# Mutating a minibinder against a (2Fe-2S)-binding protein

The target is a (2Fe-2S)-binding protein from a Cloacimonadota bacterium.

Target sequence: MKISFILNGKKIELDVDPMRRLIDVLRDDLGRTEVKEGCGEGECGACTILLNGKPVTSCILNAIHADGAEIITSVHIAQTTIGKIIVDSFDENNAVQCGFCFPGFLVTSYHYLTQIGEANPSKIKKALSGNICRCTGYKKIIDSVMSACKKKQ

Starting binder sequence: LREQLRETRKKLREHKRVLKFLKKQEKRIKRMIRRNEKSEDRNPSYQERLEDNLEVTRKMRKKIKRRIKRLKKEIRKLERMIKNA

Predicted structure:
Amino acid sequence: MKISFILNGKKIELDVDPMRRLIDVLRDDLGRTEVKEGCGEGECGACTILLNGKPVTSCILNAIHADGAEIITSVHIAQTTIGKIIVDSFDENNAVQCGFCFPGFLVTSYHYLTQIGEANPSKIKKALSGNICRCTGYKKIIDSVMSACKKKQ
Amino acid sequence: LREQLRETRKKLREHKRVLKFLKKQEKRIKRMIRRNEKSEDRNPSYQERLEDNLEVTRKMRKKIKRRIKRLKKEIRKLERMIKNA
């Protein structure tokens, strides 16, 4: 089936099995290896992307879900003004140790800053609840998003 | 006309397979939601993410269903044109 979508601002057309996992299309067919796979069941959030501005787990969606959509990954977000603020804040708080979970947290944090942006630990914890990191302390991640919210102001 | 009809019928078969698959995926995600709701280790973050994925899947199913209706209408039109030629 032919599908078409926007990936990181670029038009993409593919002839693909519409039932192929979206993460496999992004990683293997389109070279978006910044989209990581942890659990494969949508639980850990390592595969988080923005689909039409909404954070979703690409490992339990399929190629057909991309058709007519706009998809943004962590690499594109890192080039934005807000994305740079988030990256700097995570570095300053030592919240990035292995880099495996960070792309998913960057996507989710970007969504929080652009939609809510309030420096509130309870709201930040709720917004980040779809992402798990075993390498970095969750407190450091929350503190990093808190710092990013204050810098954005 | 006959080539157009063959191509449109092929697209209809593909979309019918996709519709059936998306219905199965909705049921799968609903079962995952129910399983997590009953779990002693209920994870609210996992629950919310599953509900978001369910919504995205439902929207796509509705979109595919509309395309199927459009393809069926196009096939009927092409069949009439061939019969009247």
């Amino acid at each position: 089936m032919k599908i078409s979508f926007i990936l990181n601002g670029k038009k993409i057309e593919l002839d693909v099995d519409p039932m192929r996992r979206l993460i496999d299309v992004l990683r293997d067919d389109l070279g978006r290896t910044e989209v990581k796979e942890g659990c494969g069941e949508g639980e850990c959030g390592a595969c988080t992307i923005l689909l039409n501005g909404k954070p979703v787990t690409s490992c339990i969606l399929n190629a057909i879900h991309a058709d007519g959509a706009e998809i943004i990954t962590s690499v594109h977000i890192a080039q934005t003004t807000i994305g740079k603020i988030i990256v700097d804040s995570f570095d300053e708080n030592n919240a990035v140790q292995c880099g495996f979970c960070f792309p998913g947290f960057l996507v989710t944090s970007y969504h929080y800053l652009t939609q809510i942006g309030e420096a509130n630990p309870s709201k930040i914890k709720k917004a980040l609840s779809g992402n798990i990191c075993r390498c970095t302390g969750y407190k450091k991640i929350i503190d990093s998003v808190m710092s990013a919210c204050k810098k954005k102001q | 006309l006959r080539e157009q009809l063959r191509e449109t019928r092929k697209k209809l078969r593909e979309h019918k397979r996709v519709l059936k698959f998306l219905k199965k995926q909705e049921k799968r995600i609903k079962r995952m939601i129910r399983r997590n709701e009953k779990s002693e280790d209920r994870n609210p973050s996992y629950q919310e993410r599953l509900e978001d994925n369910l919504e995205v899947t439902r929207k796509m199913r509705k979109k595919i269903k509309r395309r199927i209706k459009r393809l069926k209408k196009e096939i009927r039109k092409l069949e009439r044109m061939i019969k009247n030629a």

All structures and outcomes here are computed, and no assay stands behind them.

## 1. M60W

Each candidate is compared with the best design so far, the incumbent, which at first is the starting binder. Its M60, in helix 2, rests against the target's I64 and H65. What happens when a tryptophan takes its place?

Prediction: The candidate binds far worse and is dropped. W60 keeps both neighbours and reaches the target's D67, but binder V18 loses the target's I64, and binder S45 loses a hydrogen bond. The large, rigid ring probably disturbs how both helices sit.

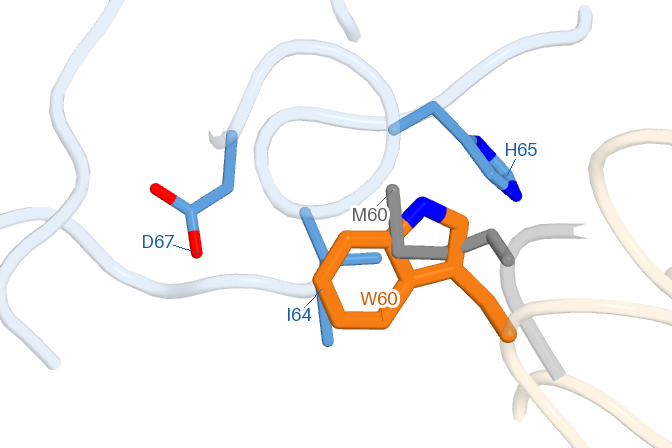
M60W beside the target's I64, H65 and D67, with the old side chain gray, the new one orange and target residues blue. Each close-up shows one of several predicted models, with close polar atoms joined by dashes; the text counts only contacts that most of the models share.

## 2. E55T

Binder E55, in helix 2, forms a salt bridge with the target's K54. How does a short, uncharged threonine do here?

Prediction: Binding is about the same, and the incumbent stays. T55 has no lasting contact with the target. The salt bridge may be worth little, as is common for charge pairs exposed to water.

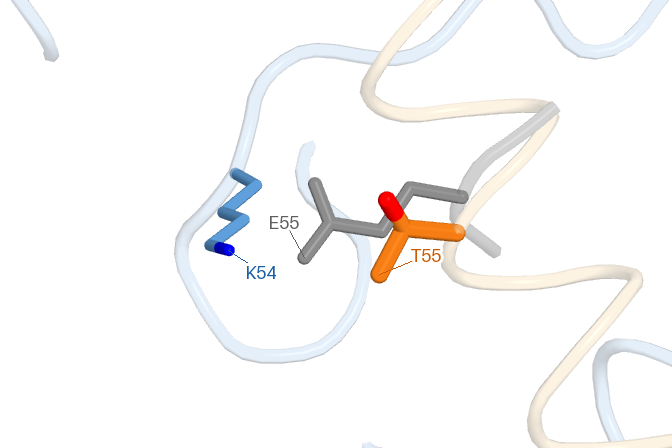
E55T with the target's K54.

## 3. S45K

Early in helix 2, binder S45 lies against the target's S129 and hydrogen-bonds to its backbone. What does a long, positive lysine do?

Prediction: The effect is neutral, so the serine remains. K45 gives up the hydrogen bond but lies along the target's A127, S129 and G130. The wider packing may offset the lost bond.

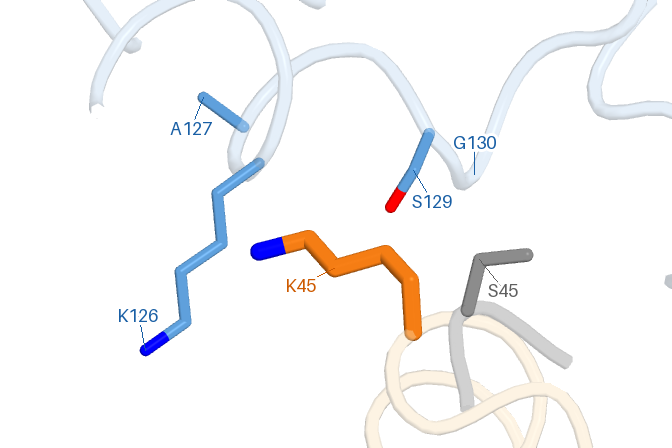
S45K with the target's K126, A127, S129 and G130.

## 4. Y46F

Binder Y46, in helix 2, covers the target's G42 and E43 and hydrogen-bonds to the backbone of its E41. Phenylalanine is the same ring without the hydroxyl. Does the difference matter?

Prediction: Binding hardly changes, and the mutation is not kept. F46 still covers G42 and E43, which suggests that the bond to E41 adds little to the ring's packing.

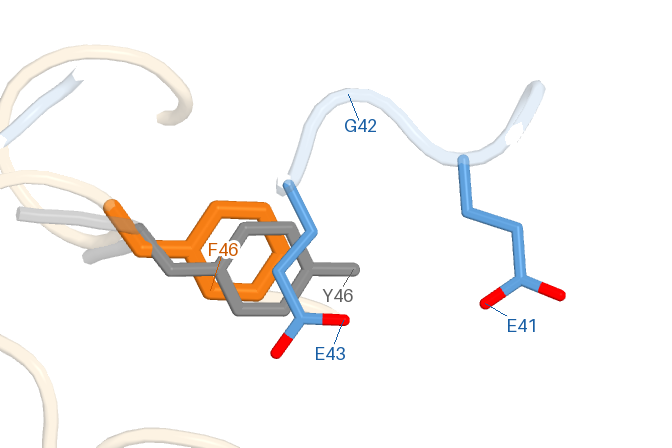
Y46F with the target's E41, G42 and E43.

## 5. R49F

Binder R49, in helix 2, hydrogen-bonds to the target's T48 and touches its T57 and G130. How does an aromatic ring compare?

Prediction: This candidate binds worse and is set aside. F49 meets the target's G45, T57 and G130, but its side chain cannot hydrogen-bond. This patch of hydroxyls and backbone groups seems to need a polar partner as well as bulk.

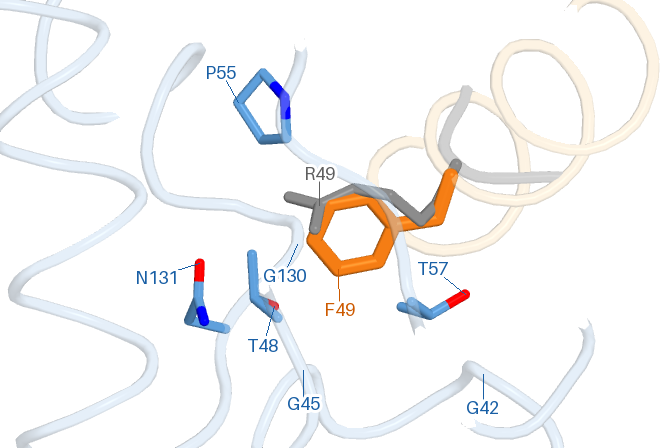
R49F among the target's G42, G45, T48, P55, T57, G130 and N131.

## 6. R17Q

In helix 1, binder R17 leans on the target's M19. What follows from a shorter, neutral glutamine?

Prediction: There is no real change, and the incumbent stands. Q17 only grazes M19, so neither the arginine's charge nor its packing appears to contribute much.

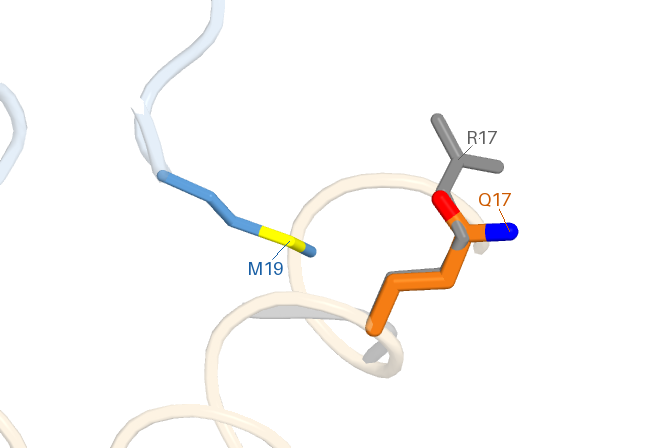
R17Q with the target's M19.

## 7. E55A

Binder E55, the salt-bridge partner of the target's K54, is now cut back to a methyl group. How does alanine fare?

Prediction: The effect is again neutral, and E55 stays. A55 makes no stable contact with the target. Alanine favors helices more than threonine does, yet both give the same outcome, supporting the idea that the salt bridge is dispensable.

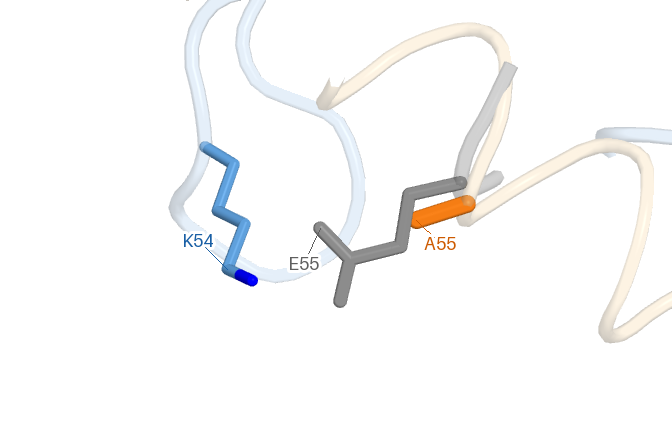
E55A with the target's K54.

## 8. K11M

Binder K11 sits in helix 1 without a persistent target contact. What comes of exchanging it for a hydrophobic methionine?

Prediction: Binding stays level, and the mutation is left behind. M11 finds no partner either, probably because the position is too far from the target.

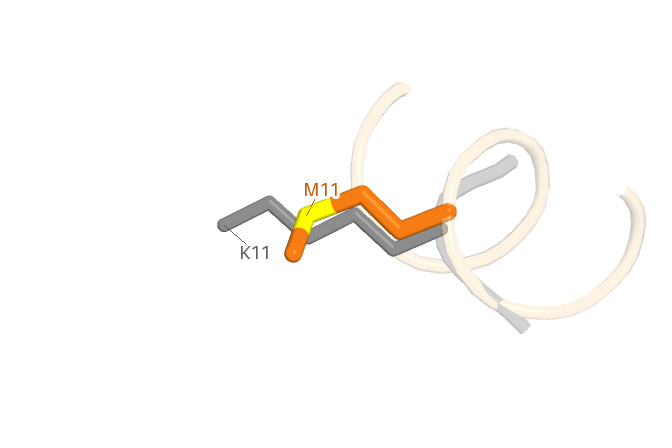
K11M, with no target residue close enough to be drawn.

## 9. E14I

Binder E14, in helix 1, just brushes the target's M1. What does a branched, nonpolar isoleucine do beside that methionine?

Prediction: The candidate binds much like the incumbent, which is retained. I14 does settle against M1, while binder Y46 loses its bond to the target's E41. A small hydrophobic contact at the end of the target's chain may count for little.

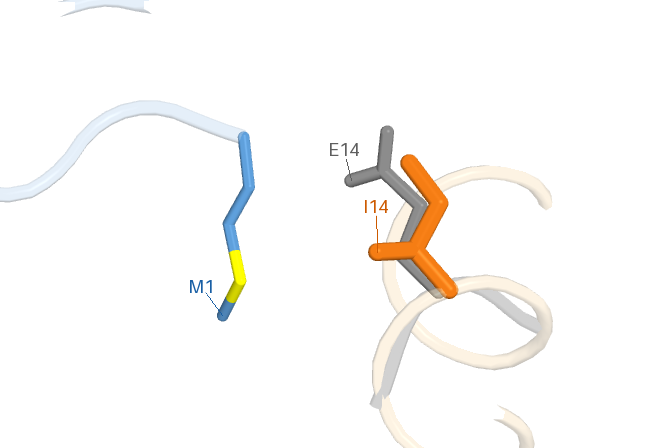
E14I with the target's M1.

## 10. R49E

Binder R49 reaches the target's T48, T57 and G130. Glutamate is also polar, but shorter and oppositely charged. How does it compare?

Prediction: The effect is negative, so R49 is kept. E49 touches only G130. Like phenylalanine, glutamate lacks a side-chain hydrogen-bond donor at neutral pH, so the site probably favors arginine's long reach and donating tip.

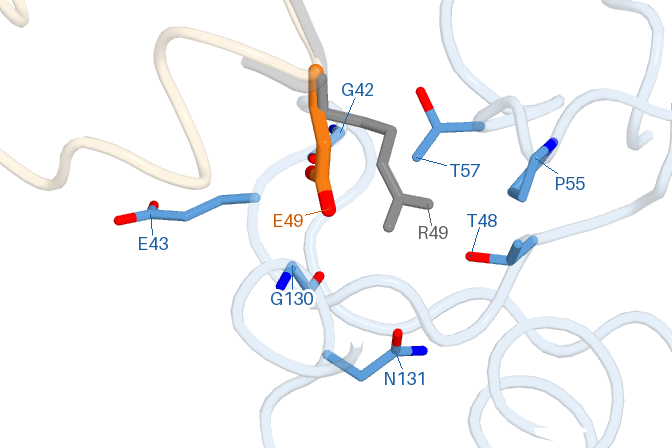
R49E among the target's G42, E43, T48, P55, T57, G130 and N131.

## 11. V18F

Binder V18, in helix 1, nestles against the target's M1, P18 and I64. What does a larger hydrophobic side chain do on this nonpolar patch?

Prediction: Binding is far worse, and the candidate is discarded. F18 touches the same residues, and binder L22 now meets the target's I64, but binder H15 loses M1. The contacts alone do not explain so large a drop; the ring may be too bulky for helix 1 to sit closely.

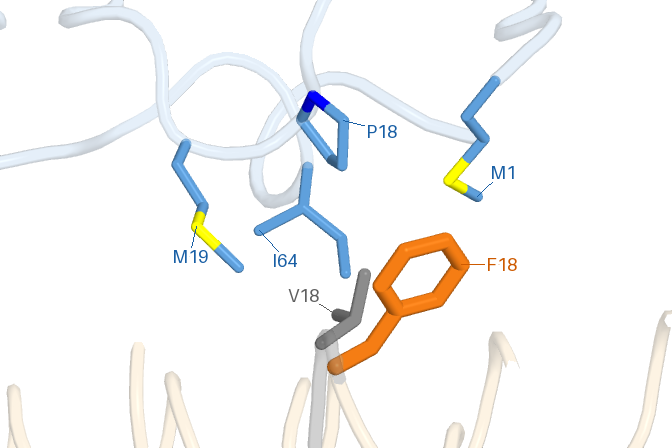
V18F with the target's M1, P18, M19 and I64.

## 12. F21Y

Binder F21, in helix 1, lies on the target's M19 and N62. What is the effect of adding a hydroxyl to its ring?

Prediction: It makes little difference, and F21 remains. Y21 preserves the packing and hydrogen-bonds to N62. That bond may merely replace bonds to water, or be offset by binder Y46 losing its bond to the target's E41.

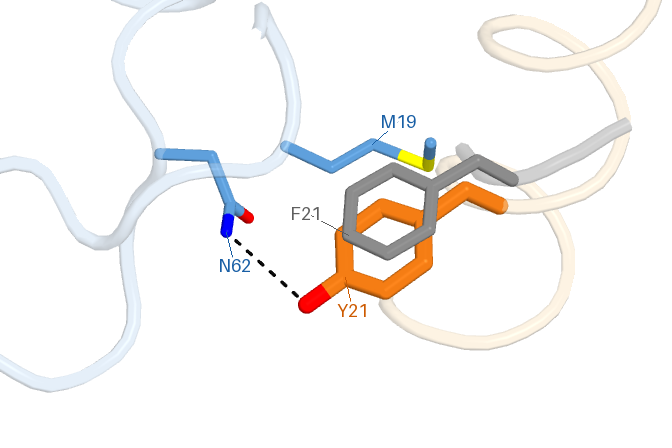
F21Y with the target's M19 and N62.

## 13. F21R

The same binder ring, against the target's M19 and N62, gives way to a flexible, charged arginine. How does the candidate do?

Prediction: It binds worse, and the incumbent holds. R21 keeps M19 but loses N62, and a new hydrogen bond from binder Q25 to the backbone of the target's I60 does not compensate. Since tyrosine is tolerated, a flat ring spanning M19 and N62 is probably what matters.

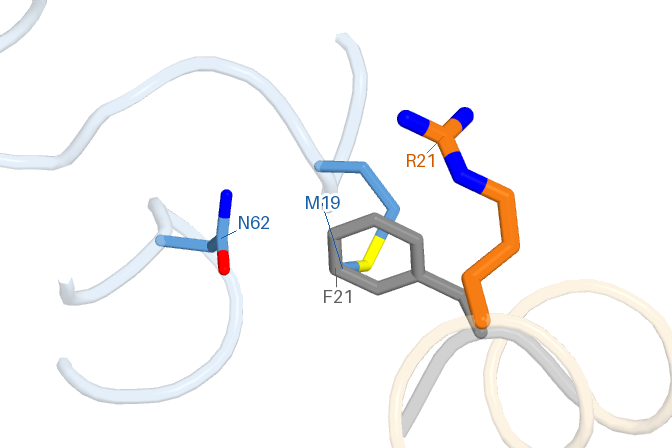
F21R with the target's M19 and N62.

## 14. N53D

Binder N53, in helix 2, hydrogen-bonds to the target's T57 and touches its I60 and L61. Aspartate has nearly the same shape but a negative charge. What does the swap do?

Prediction: The candidate binds better and becomes the incumbent. D53 hydrogen-bonds to both the side chain and the backbone of the target's T57, and still touches L61. Binder I29 and M32 now meet the target's I60, while binder N43 takes over from S45 in bonding to the backbone of the target's S129. A carboxylate accepts hydrogen bonds through both oxygens, which likely anchors the helix more firmly.

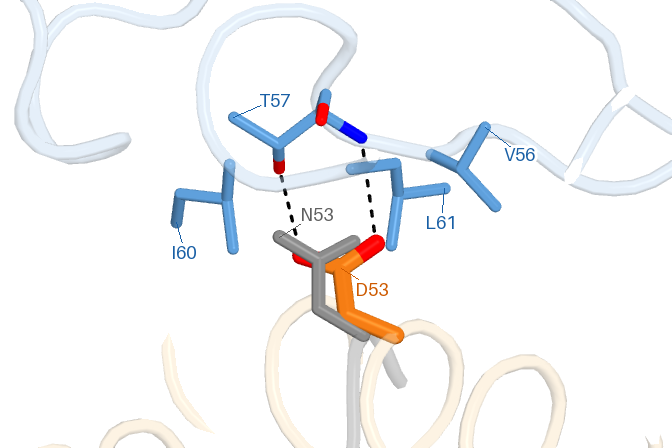
N53D with the target's V56, T57, I60 and L61.

## 15. M60G

In the incumbent, now carrying N53D, binder M60 still rests on the target's I64 and H65. What if glycine removes the side chain altogether?

Prediction: The effect is negative, and M60 is retained. G60 scarcely reaches H65, and binder T57 loses its hydrogen bond to that histidine. Glycine probably leaves a gap and may loosen the helix. Taken with the tryptophan result, this suggests a site suited to a medium-sized, adaptable side chain.

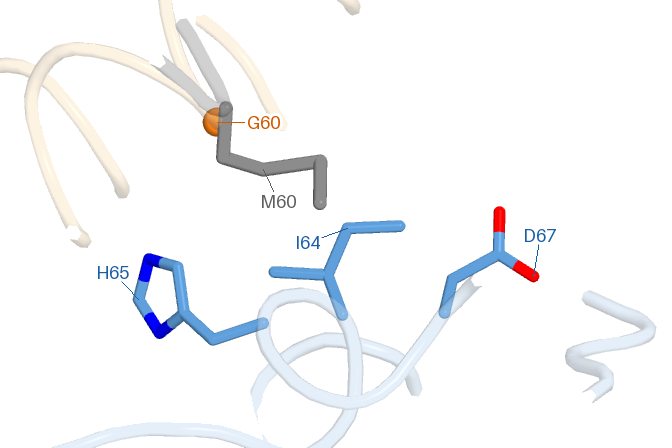
M60G with the target's I64, H65 and D67.

## 16. D52N

Binder D52, in helix 2, makes only glancing contact with the target's K54 and P55 in the incumbent. What happens when its carboxylate becomes a neutral amide?

Prediction: Binding is better, and the incumbent now carries N53D+D52N. N52 lies against K54 and hydrogen-bonds to the backbone of P55. Binder R49 also shifts, trading hydrogen bonds with the target's T48 and N131 for one to the backbone of its G42. Asparagine can donate to a backbone carbonyl where aspartate cannot, which likely explains the gain; less repulsion with neighbouring binder D53 may help too.

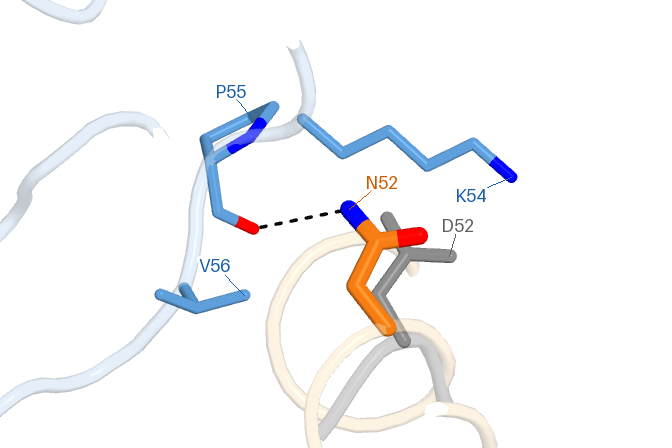
D52N with the target's K54, P55 and V56.

## 17. R67M

Farther along helix 2, binder R67 forms a salt bridge with the target's D67. How does an uncharged methionine compare?

Prediction: Binding is essentially unchanged, so the arginine stays. M67 holds no regular contact with the target, and binder M60 loses touch with D67. This charge pair, too, appears to add little.

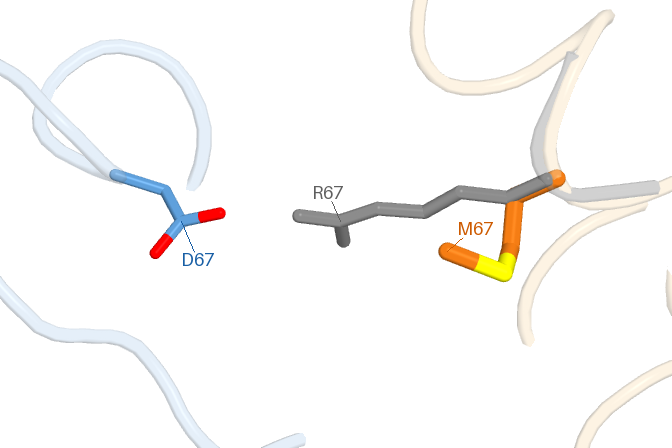
R67M with the target's D67.

## 18. P44A

Binder P44, at the start of helix 2, touches the target's K126. What does replacing its rigid ring with alanine do?

Prediction: The effect is neutral, and the incumbent is unchanged. A44 touches K126 as well, so the contact seems not to require proline.

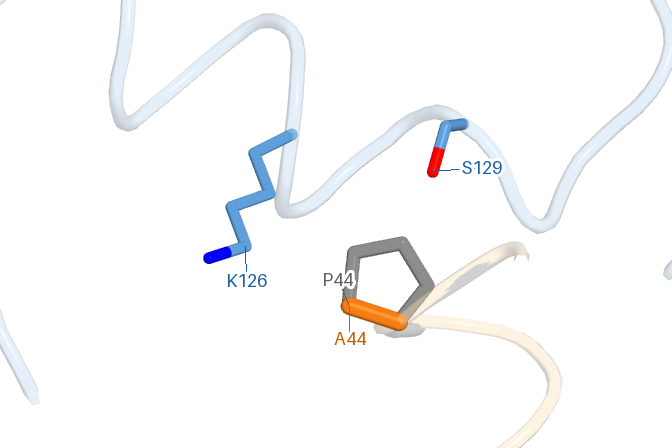
P44A with the target's K126 and S129.

## What the predictions favor

The best design overall is N53D+D52N. It is predicted to bind far better than the starting binder, and its modelled interface is a confident one.

Final binder sequence: LREQLRETRKKLREHKRVLKFLKKQEKRIKRMIRRNEKSEDRNPSYQERLENDLEVTRKMRKKIKRRIKRLKKEIRKLERMIKNA

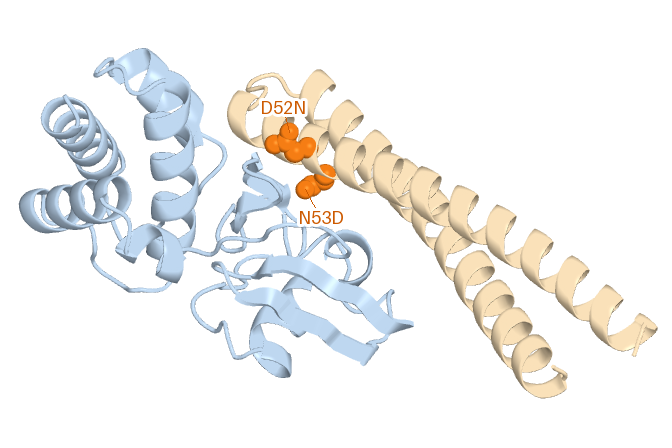
The whole final complex, with the target pale blue, the binder pale orange and the side chains that differ from the start as orange spheres.

The predictions favor well-matched hydrogen bonding along helix 2. Binder position 53 suits a short acceptor, aspartate, facing the target's T57, and position 52 suits an amide that can donate to the backbone of the target's P55. Position 49 favors arginine, which in the final model bonds to the target's T57 and to the backbone of its G42 and G130.

The nonpolar contacts appear to depend on size and shape. The models favor a small valine at binder position 18 against the target's P18 and I64, an aromatic ring at 21 over its M19 and N62, and methionine at 60 against its I64 and H65. Binder positions 11, 14, 17, 44, 45, 46, 55 and 67 tolerate the mutations tried, including those that remove a salt bridge.

The changes to avoid, by these predictions, are glycine at 60, arginine at 21, phenylalanine or glutamate at 49 and, above all, bulky rings at 18 or 60.